The target is the IrrE N-terminal-like domain-containing protein from Candidatus Falkowbacteria.

Target sequence: MDYSAFKVPYLAENQIKQQADLIRNKYWDKTIPVDIEKIIEINLGLSVIPLPGLHKNFGFDAFISSDWSYVYVDNDRYFDDTHYKRVRFSLAHELGHLILHQNIYQSLQINSVEDYYRFYDSVPKDQYSYLETQANKFAGYFLVPRNILQVEFAKLKMIKSNMLIKAGLKDVDDHVLIDYMVDDLAEIFNISSHAMQICVDNLDK

Starting minibinder, 72 residues: MSKRRKIWKELYKEFSFIDEDNLRKVFLKLAILNEESLEEILKYYKSKKKEIEKLSDFERYILVNEIISKFL

Predicted structure:
Amino acid sequence: MDYSAFKVPYLAENQIKQQADLIRNKYWDKTIPVDIEKIIEINLGLSVIPLPGLHKNFGFDAFISSDWSYVYVDNDRYFDDTHYKRVRFSLAHELGHLILHQNIYQSLQINSVEDYYRFYDSVPKDQYSYLETQANKFAGYFLVPRNILQVEFAKLKMIKSNMLIKAGLKDVDDHVLIDYMVDDLAEIFNISSHAMQICVDNLDK
Amino acid sequence: MSKRRKIWKELYKEFSFIDEDNLRKVFLKLAILNEESLEEILKYYKSKKKEIEKLSDFERYILVNEIISKFL
Repeated sequence: MDYSAFKVPYLAENQIKQQADLIRNKYWDKTIPVDIEKIIEINLGLSVIPLPGLHKNFGFDAFISSDWSYVYVDNDRYFDDTHYKRVRFSLAHELGHLILHQNIYQSLQINSVEDYYRFYDSVPKDQYSYLETQANKFAGYFLVPRNILQVEFAKLKMIKSNMLIKAGLKDVDDHVLIDYMVDDLAEIFNISSHAMQICVDNLDK
Repeated sequence: MSKRRKIWKELYKEFSFIDEDNLRKVFLKLAILNEESLEEILKYYKSKKKEIEKLSDFERYILVNEIISKFL
């Protein structure tokens, strides 16, 4: 299939956040971390399938079938506890395609890794980038509810500031303090520090 | 860990003697089966441990495919 005319519709970031909040609030209580596997498998009825060699042979962390039956994830990463935070993000990313991109995916007929590779290889690079950026933003808002992040950020900032004052280190730059907080927040939400840094940076908007 | 992730981890543990390309094909066959069938395949394979100890990797691979075919 020729994908040269493929176009990804614009979505405002707030629209993406609203969709992520809507789906999370429908299927999950307000606890953290969000159980993305439960939502995908139990509430939405998709199957998460580990696929040997997905990353090594094809360069993909995950992909979702266009019939919405399967989310394929790289086998080695899925069973490696040191990578599981990234797998959780990859699952939320694929959920983003289900929620945001149904009209686009209907025409793609992605039923195998070979189908997904053909799409990846032939779609305009800028359009693929828009598609993936929207799914990444969805994953961030889905796994890290903004209102909860604001509360946890304020709590940690107060705790860390008080520890510094007690130790007599009252002149520490806020940027240094925030850098230390990102790792703690990442553990609370069970995502990577890199992904958490992006979420924290968005709080300044 | 979810129940499904635990079942798949155990399937990988038992079937990891299979080379990566063929293991991917095995997992694609398993992917269309429900959780109950996956548990039965795992239980049946494990019940044959004494028999499996006498088999080559190729013979074990054939056995895996034969077991799965009964559920497809």

All structures and effects on binding here are a prediction model's presumably reasonable guesses, and none was measured.

## Mutant 1: A31V

A31V was predicted to be a large step back from the starting design. A31, on the binder's second helix, had rested against target I49, and with valine there the model could not place the binder with confidence. Valine is bulkier and less comfortable in a helix than alanine, and either property may have been the problem.

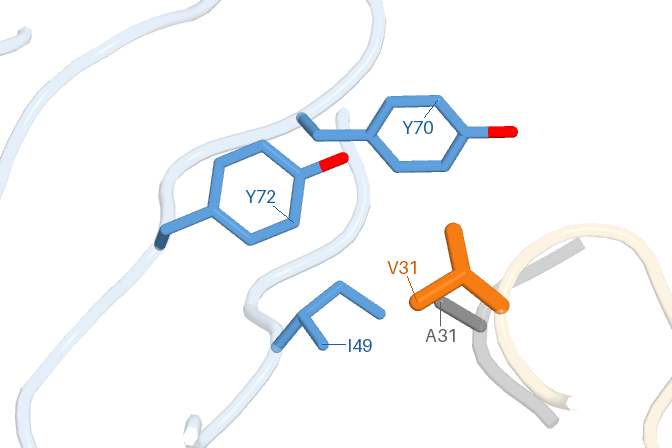
A31V, with the old side chain in gray, the new one in orange, and target I49, Y70 and Y72 in blue. Only one of the repeated predictions is pictured each time, with dashes for its possible hydrogen bonds; the text goes by what most predictions agree on, which may be fewer bonds.

## Mutant 2: R5I

Applied to the starting design, R5I strongly disfavored predicted binding. From the first helix, R5 had lain against target Y78 and Y84, hydrogen-bonded to the Y78 backbone and formed a salt bridge with D81. The mutant had no reliable binding mode, plausibly because isoleucine offers neither the reach nor the charge for those polar contacts.

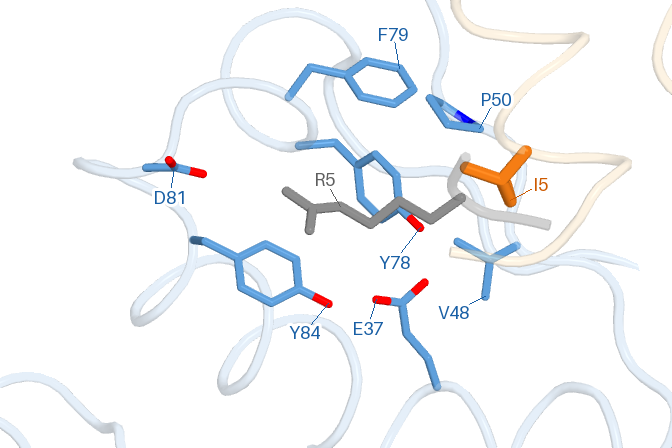
R5I beside target Y78, F79, D81 and Y84.

## Mutant 3: E20S and A31S

The model suggested that E20S with A31S severely hindered recognition of the target. E20, on the second helix, had touched target P52 and G53 and paired with K56, while A31 had met target I49. No convincing complex emerged. Serine cannot make the salt bridge and is a polar partner for isoleucine, so either mutation could have been responsible.

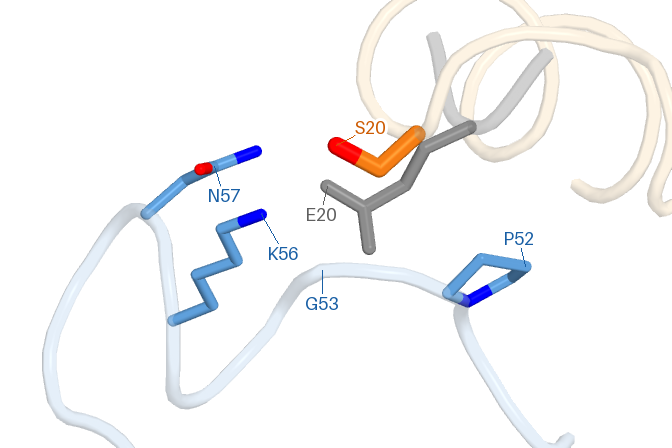
E20S near target P52, G53 and K56.

## Mutant 4: Y12F and E20D

The Y12F/E20D form performed worse than the starting design in the prediction. On the first helix, F12 kept the tyrosine's contact with target N75 but lost F79. D20 still paired with target K56 and touched G53, but no longer reached P52. Both mutations trimmed a side chain and gave up some packing, so the blame could not be assigned.

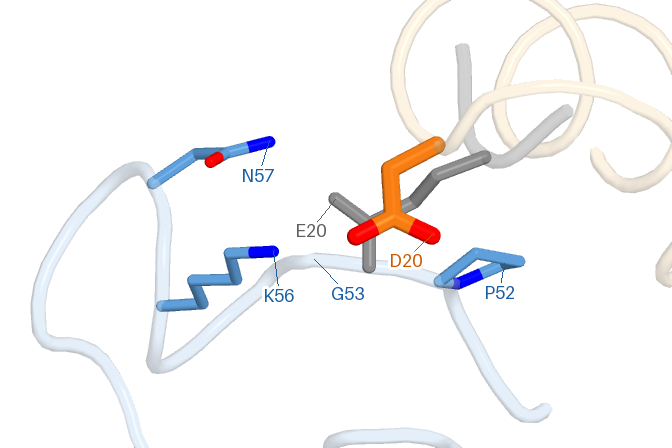
E20D with target P52, G53, K56 and N57.

## Mutant 5: E20K and R24K

Together, E20K and R24K sharply decreased the binder's predicted affinity. R24, a helical turn beyond E20, had lain against target L51 and P52 and hydrogen-bonded to the P52 backbone. The model found no dependable placement for the mutant. A lysine at position 20 would probably repel target K56, and the shorter side chain at 24 may have added to the loss.

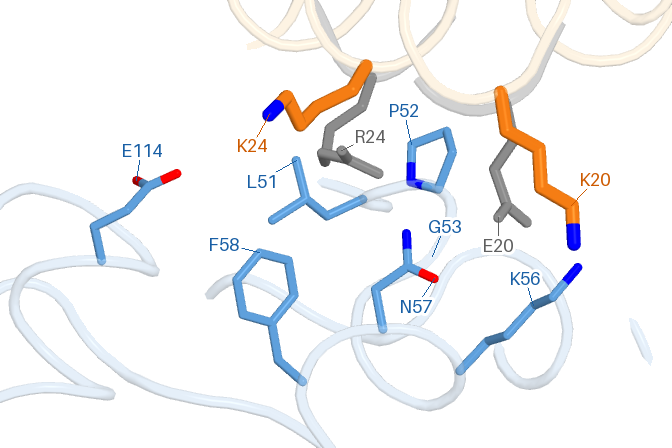
R24K and E20K laid onto the earlier design's pose, near target L51, P52 and K56.

## Mutant 6: R4K and R5K

With R4K and R5K, predicted binding improved, and this became the working design. On the first helix, K4 kept the salt bridge to target E41, stopped packing against it and gained a hydrogen bond to S47. K5 switched its salt bridge from target D81 to E37 and lay against Y78 and F79, giving up Y84 and the backbone hydrogen bond.

Elsewhere, binder W8 and Y12 left target F79, Y12 reached target P52, and binder R24 traded packing on target P52 for F58. Lysine may have placed the same positive charge more favorably, though neither mutation was tested alone.

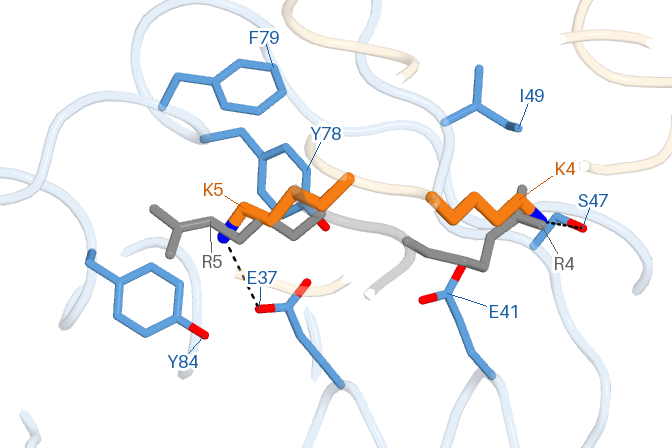
R4K and R5K among target E37, E41, S47, Y78 and F79.

## Mutant 7: D21L

D21L was a predicted regression from the working design. D21, on the second helix, had only grazed target N57, and leucine found no lasting contact at all. The mutation probably exposed a hydrophobic side chain without burying anything in return.

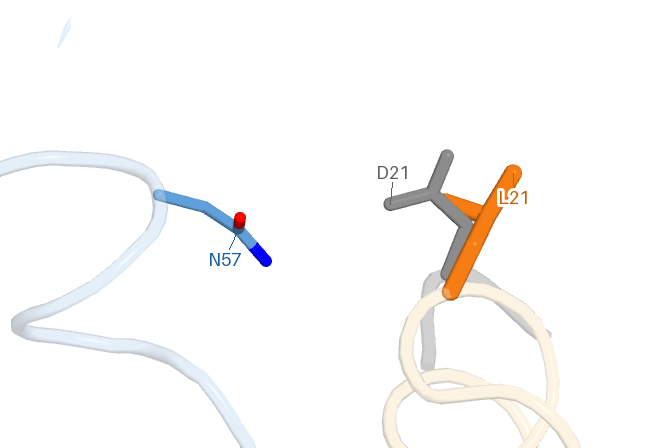
D21L next to target N57.

## Mutant 8: L28E

Applied to the working design, L28E favored predicted binding and was kept. On the second helix, L28 had packed against target L51 and Y72. Glutamate lost both and sat near the like-charged target E114, while binder R24 gained a salt bridge to E114 and dropped its hydrogen bond to the target P52 backbone. That new pairing may have helped, but the contacts at position 28 did not explain the gain.

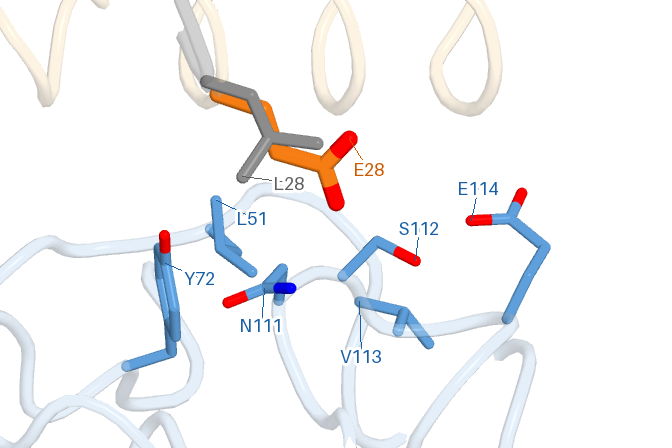
L28E with target L51, Y72, V113 and E114.

## Mutant 9: F27L and I32F

According to the model, F27L with I32F greatly hindered recognition. F27, on the second helix, had sat against target P52, whereas I32, in the following loop, had only brushed target Y70. The mutant had no trustworthy docked position. Aromatic rings pack well on proline, so losing that ring is a plausible cause, as is the added bulk at position 32.

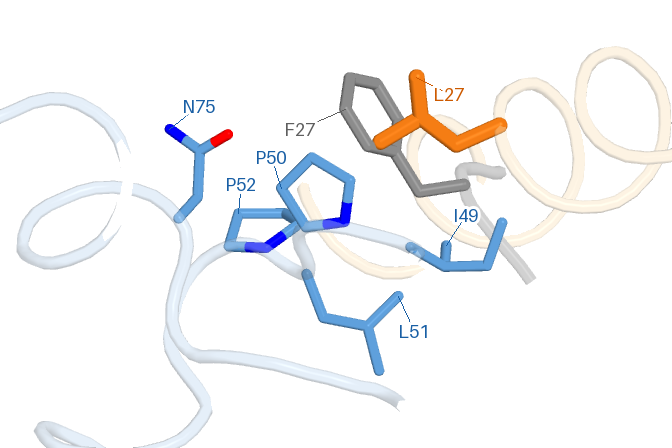
F27L near target P50, L51 and P52.

## Mutant 10: K9R and E20L

The K9R/E20L form was predicted to perform worse than the working design. On the first helix, R9 touched target F79 just as lysine had. L20 met target L51 but gave up the glutamate's contacts with P52, G53, K56 and N57.

The whole binder shifted. Its M1 and W8 reached target F79, its Y12 left target N75 for a hydrogen bond to the P50 backbone, and its R24 lost target F58 and E114. E20's polar contacts may have helped hold the binder in register.

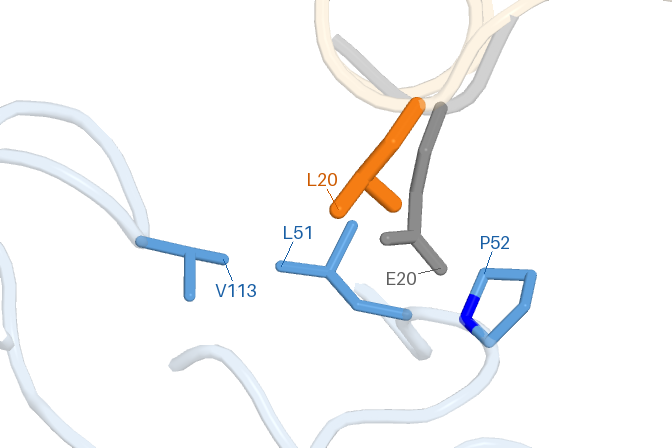
E20L, with the old binder laid onto the new pose, near target L51, P52 and V113.

## Mutant 11: K5R and R24F

Combining K5R and R24F greatly decreased computed affinity. K5 had paired with target E37, and R24 had paired with target E114 while lying along L51, F58 and V113. The model could not settle on a complex. A rigid ring may fit poorly where a flexible chain had run, although the return to arginine at position 5 could also have contributed.

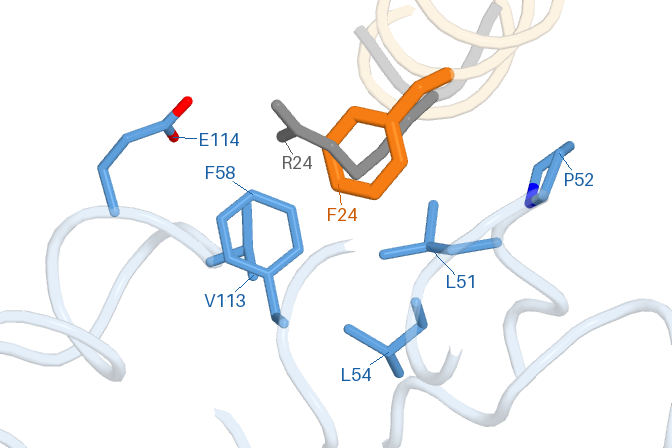
R24F among target L51, F58, V113 and E114.

## Mutant 12: K5R and R24M

With K5R and R24M, predicted binding deteriorated relative to the working design. R5 lost the salt bridge to target E37 but regained Y84 and the Y78 backbone. M24 packed against target G53, F58 and V113, losing L51 and E114, and binder E28 hydrogen-bonded to the target V113 backbone. Since the previous mutant also carried K5R, the smaller loss here suggested that position 24 tolerated methionine better than phenylalanine.

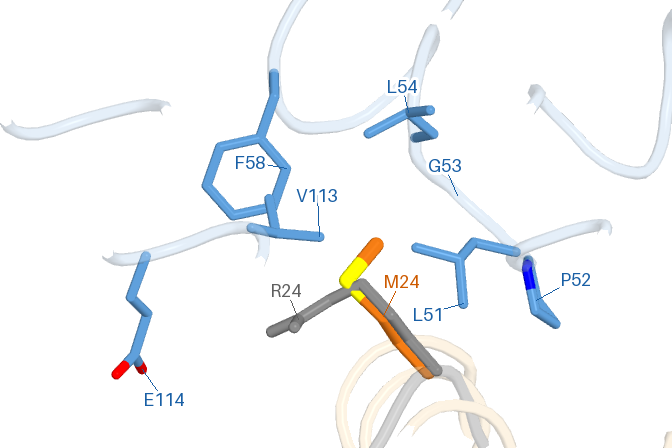
R24M with target G53, F58, V113 and E114.

## Mutant 13: W8M and E20Q

W8M with E20Q was a large predicted regression. W8, on the first helix, had covered target I49 and P50, and E20 had bonded to target K56 and N57. The mutant's placement was too uncertain to read contacts from. Methionine lacks tryptophan's broad face and glutamine lacks the charge for a salt bridge, so both could have mattered.

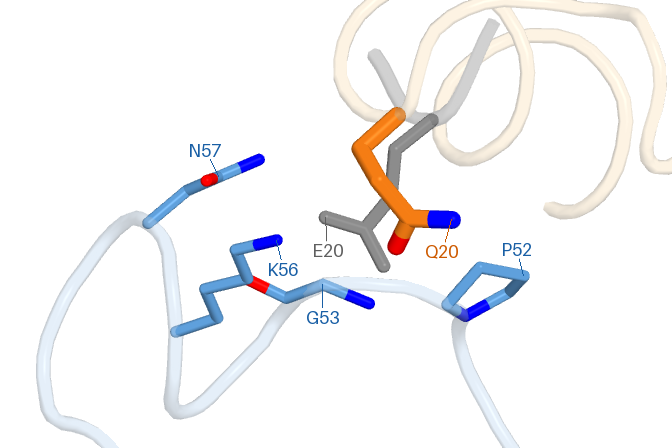
E20Q beside target P52, G53, K56 and N57.

## Mutant 14: R24L and A31V

Introduced into the working design, R24L and A31V strongly disfavored modelled binding. L24 kept the arginine's packing against target L51, F58 and V113 but lost the E114 salt bridge. V31 added target Y72 to the alanine's I49 and Y70, and binder K4 lost its pairing with target E41. A31V had already been damaging alone, which made it the likelier culprit despite its extra contact.

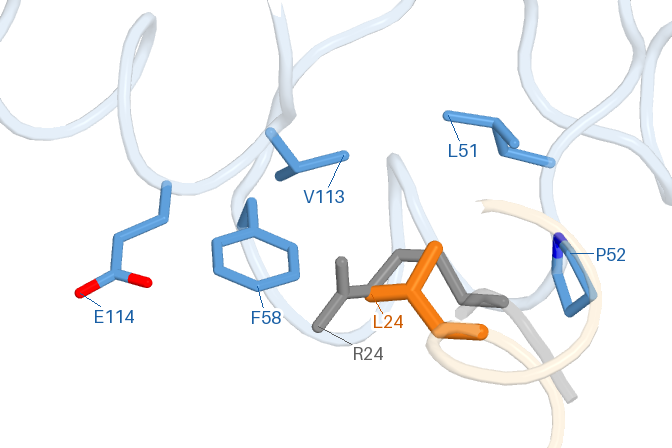
R24L near target L51, F58, V113 and E114.

## Mutant 15: W8F and E20D

The model indicated that W8F with E20D hindered recognition. F8 still covered target I49 and P50, and D20 kept target G53 and K56 but lost P52 and N57. Binder Y12 gained a hydrogen bond to target D76 and binder F27 reached target P50, while K4's salt bridge to target E41 disappeared. Aspartate had also missed P52 in mutant 4, hinting that it was too short, though it was never tested alone.

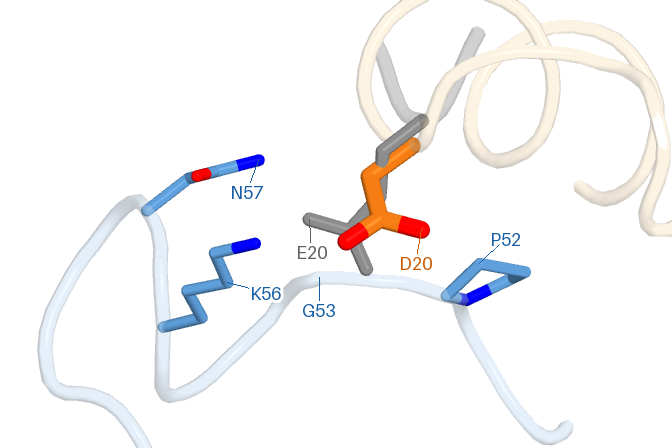
E20D alongside target P52, G53, K56 and N57.

## Mutant 16: D21M and R24L

The D21M/R24L form was predicted to outperform the working design, and both mutations were carried forward. Where aspartate had made no stable contact, M21 lay against target N57 and F58. L24 kept only target V113 of the arginine's partners. Binder E28 now touched target S112, hydrogen-bonded to the V113 backbone and was no longer close to E114.

Methionine's longer, flexible chain may have reached a surface that leucine at position 21 had missed. The credit could not be divided, but the salt bridge from position 24 was evidently dispensable in this combination.

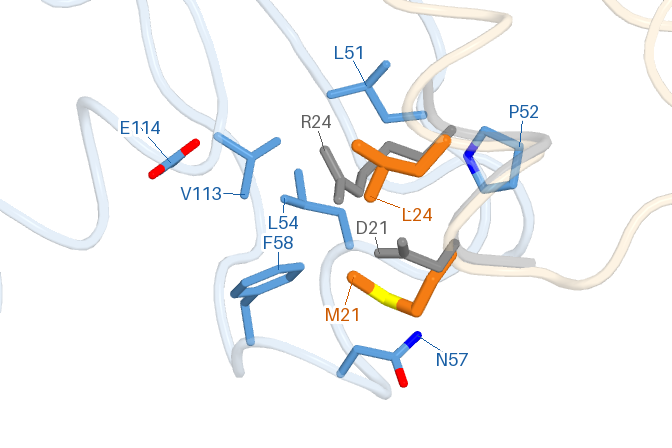
D21M and R24L with target N57, F58 and V113.

## Mutant 17: L30M and I32P

L30M and I32P together increased the binder's predicted affinity and joined the working design. Position 30, on the second helix, made no lasting target contact before or after, and P32 only skimmed target Y70, as isoleucine had. The gains appeared nearby, where binder L24 and E28 reached target L51 and binder A31 reached target Y72. The effect was probably indirect, perhaps through a change in how the end of the helix sat.

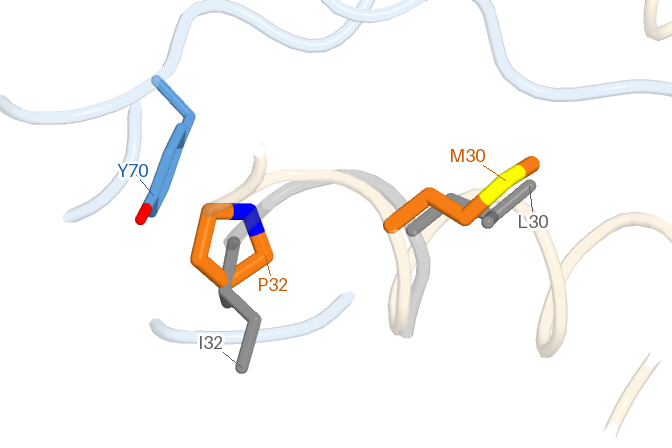
I32P and L30M, shown with target Y70.

## Mutant 18: E28Q

With E28Q, predicted binding stayed about the same, and the working design kept E28. Glutamine preserved the contact with target S112 and the hydrogen bond to the V113 backbone, while exchanging L51 for Y72. Hydrogen bonding therefore seemed to matter more than negative charge at this stage.

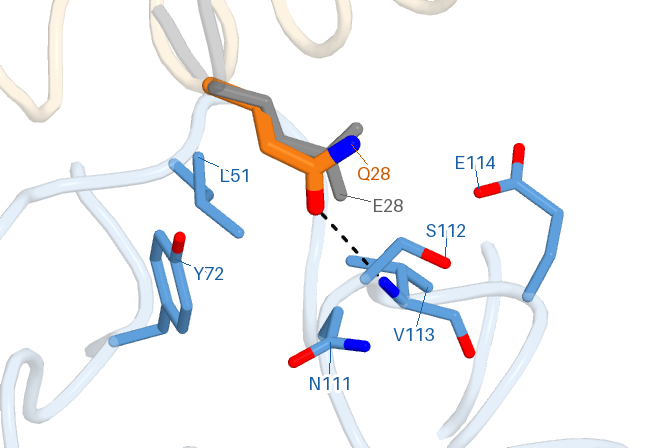
E28Q among target L51, Y72, S112 and V113.

## What the predictions favor

The best design was mutant 17, which carried R4K, R5K, D21M, R24L, L28E, L30M and I32P. It was predicted to bind far better than the start, with a confidently modelled interface.

Final sequence: MSKKKKIWKELYKEFSFIDEMNLLKVFEKMAPLNEESLEEILKYYKSKKKEIEKLSDFERYILVNEIISKFL

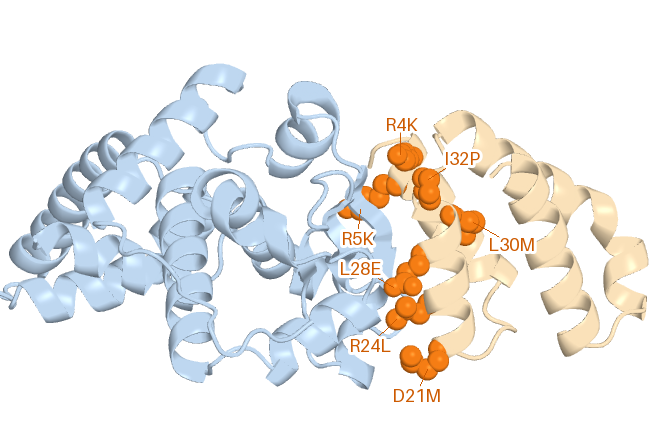
The whole final complex, with the target in pale blue, the binder in pale orange and the side chains that differ from the start as orange spheres.

The predictions favor a binder that covers the target strand from I49 to P52 with nonpolar side chains, here W8, Y12, L23, L24, F27 and A31. The original aromatics at 8, 12 and 27 look worth keeping, though each was only replaced alongside another mutation. Position 31 did best as alanine, tucked against target I49, Y70 and Y72.

Around that core, they favor lysines at binder positions 4 and 5, facing target S47 and E37, with K5 and K9 resting on target F79. On the second helix they favor glutamate at 20 for target K56 and N57, methionine at 21 combined with leucine at 24 for target F58 and V113, and glutamate or glutamine at 28 for the target V113 backbone. Binder M30 and P32 helped as a pair despite hardly meeting the target.

They argue against isoleucine at binder position 5, leucine at 21 and valine at 31, each of which lost ground alone. On the weaker evidence of paired mutations, they also argue against phenylalanine at 24 or 32, and against shortening E20 or removing or reversing its charge.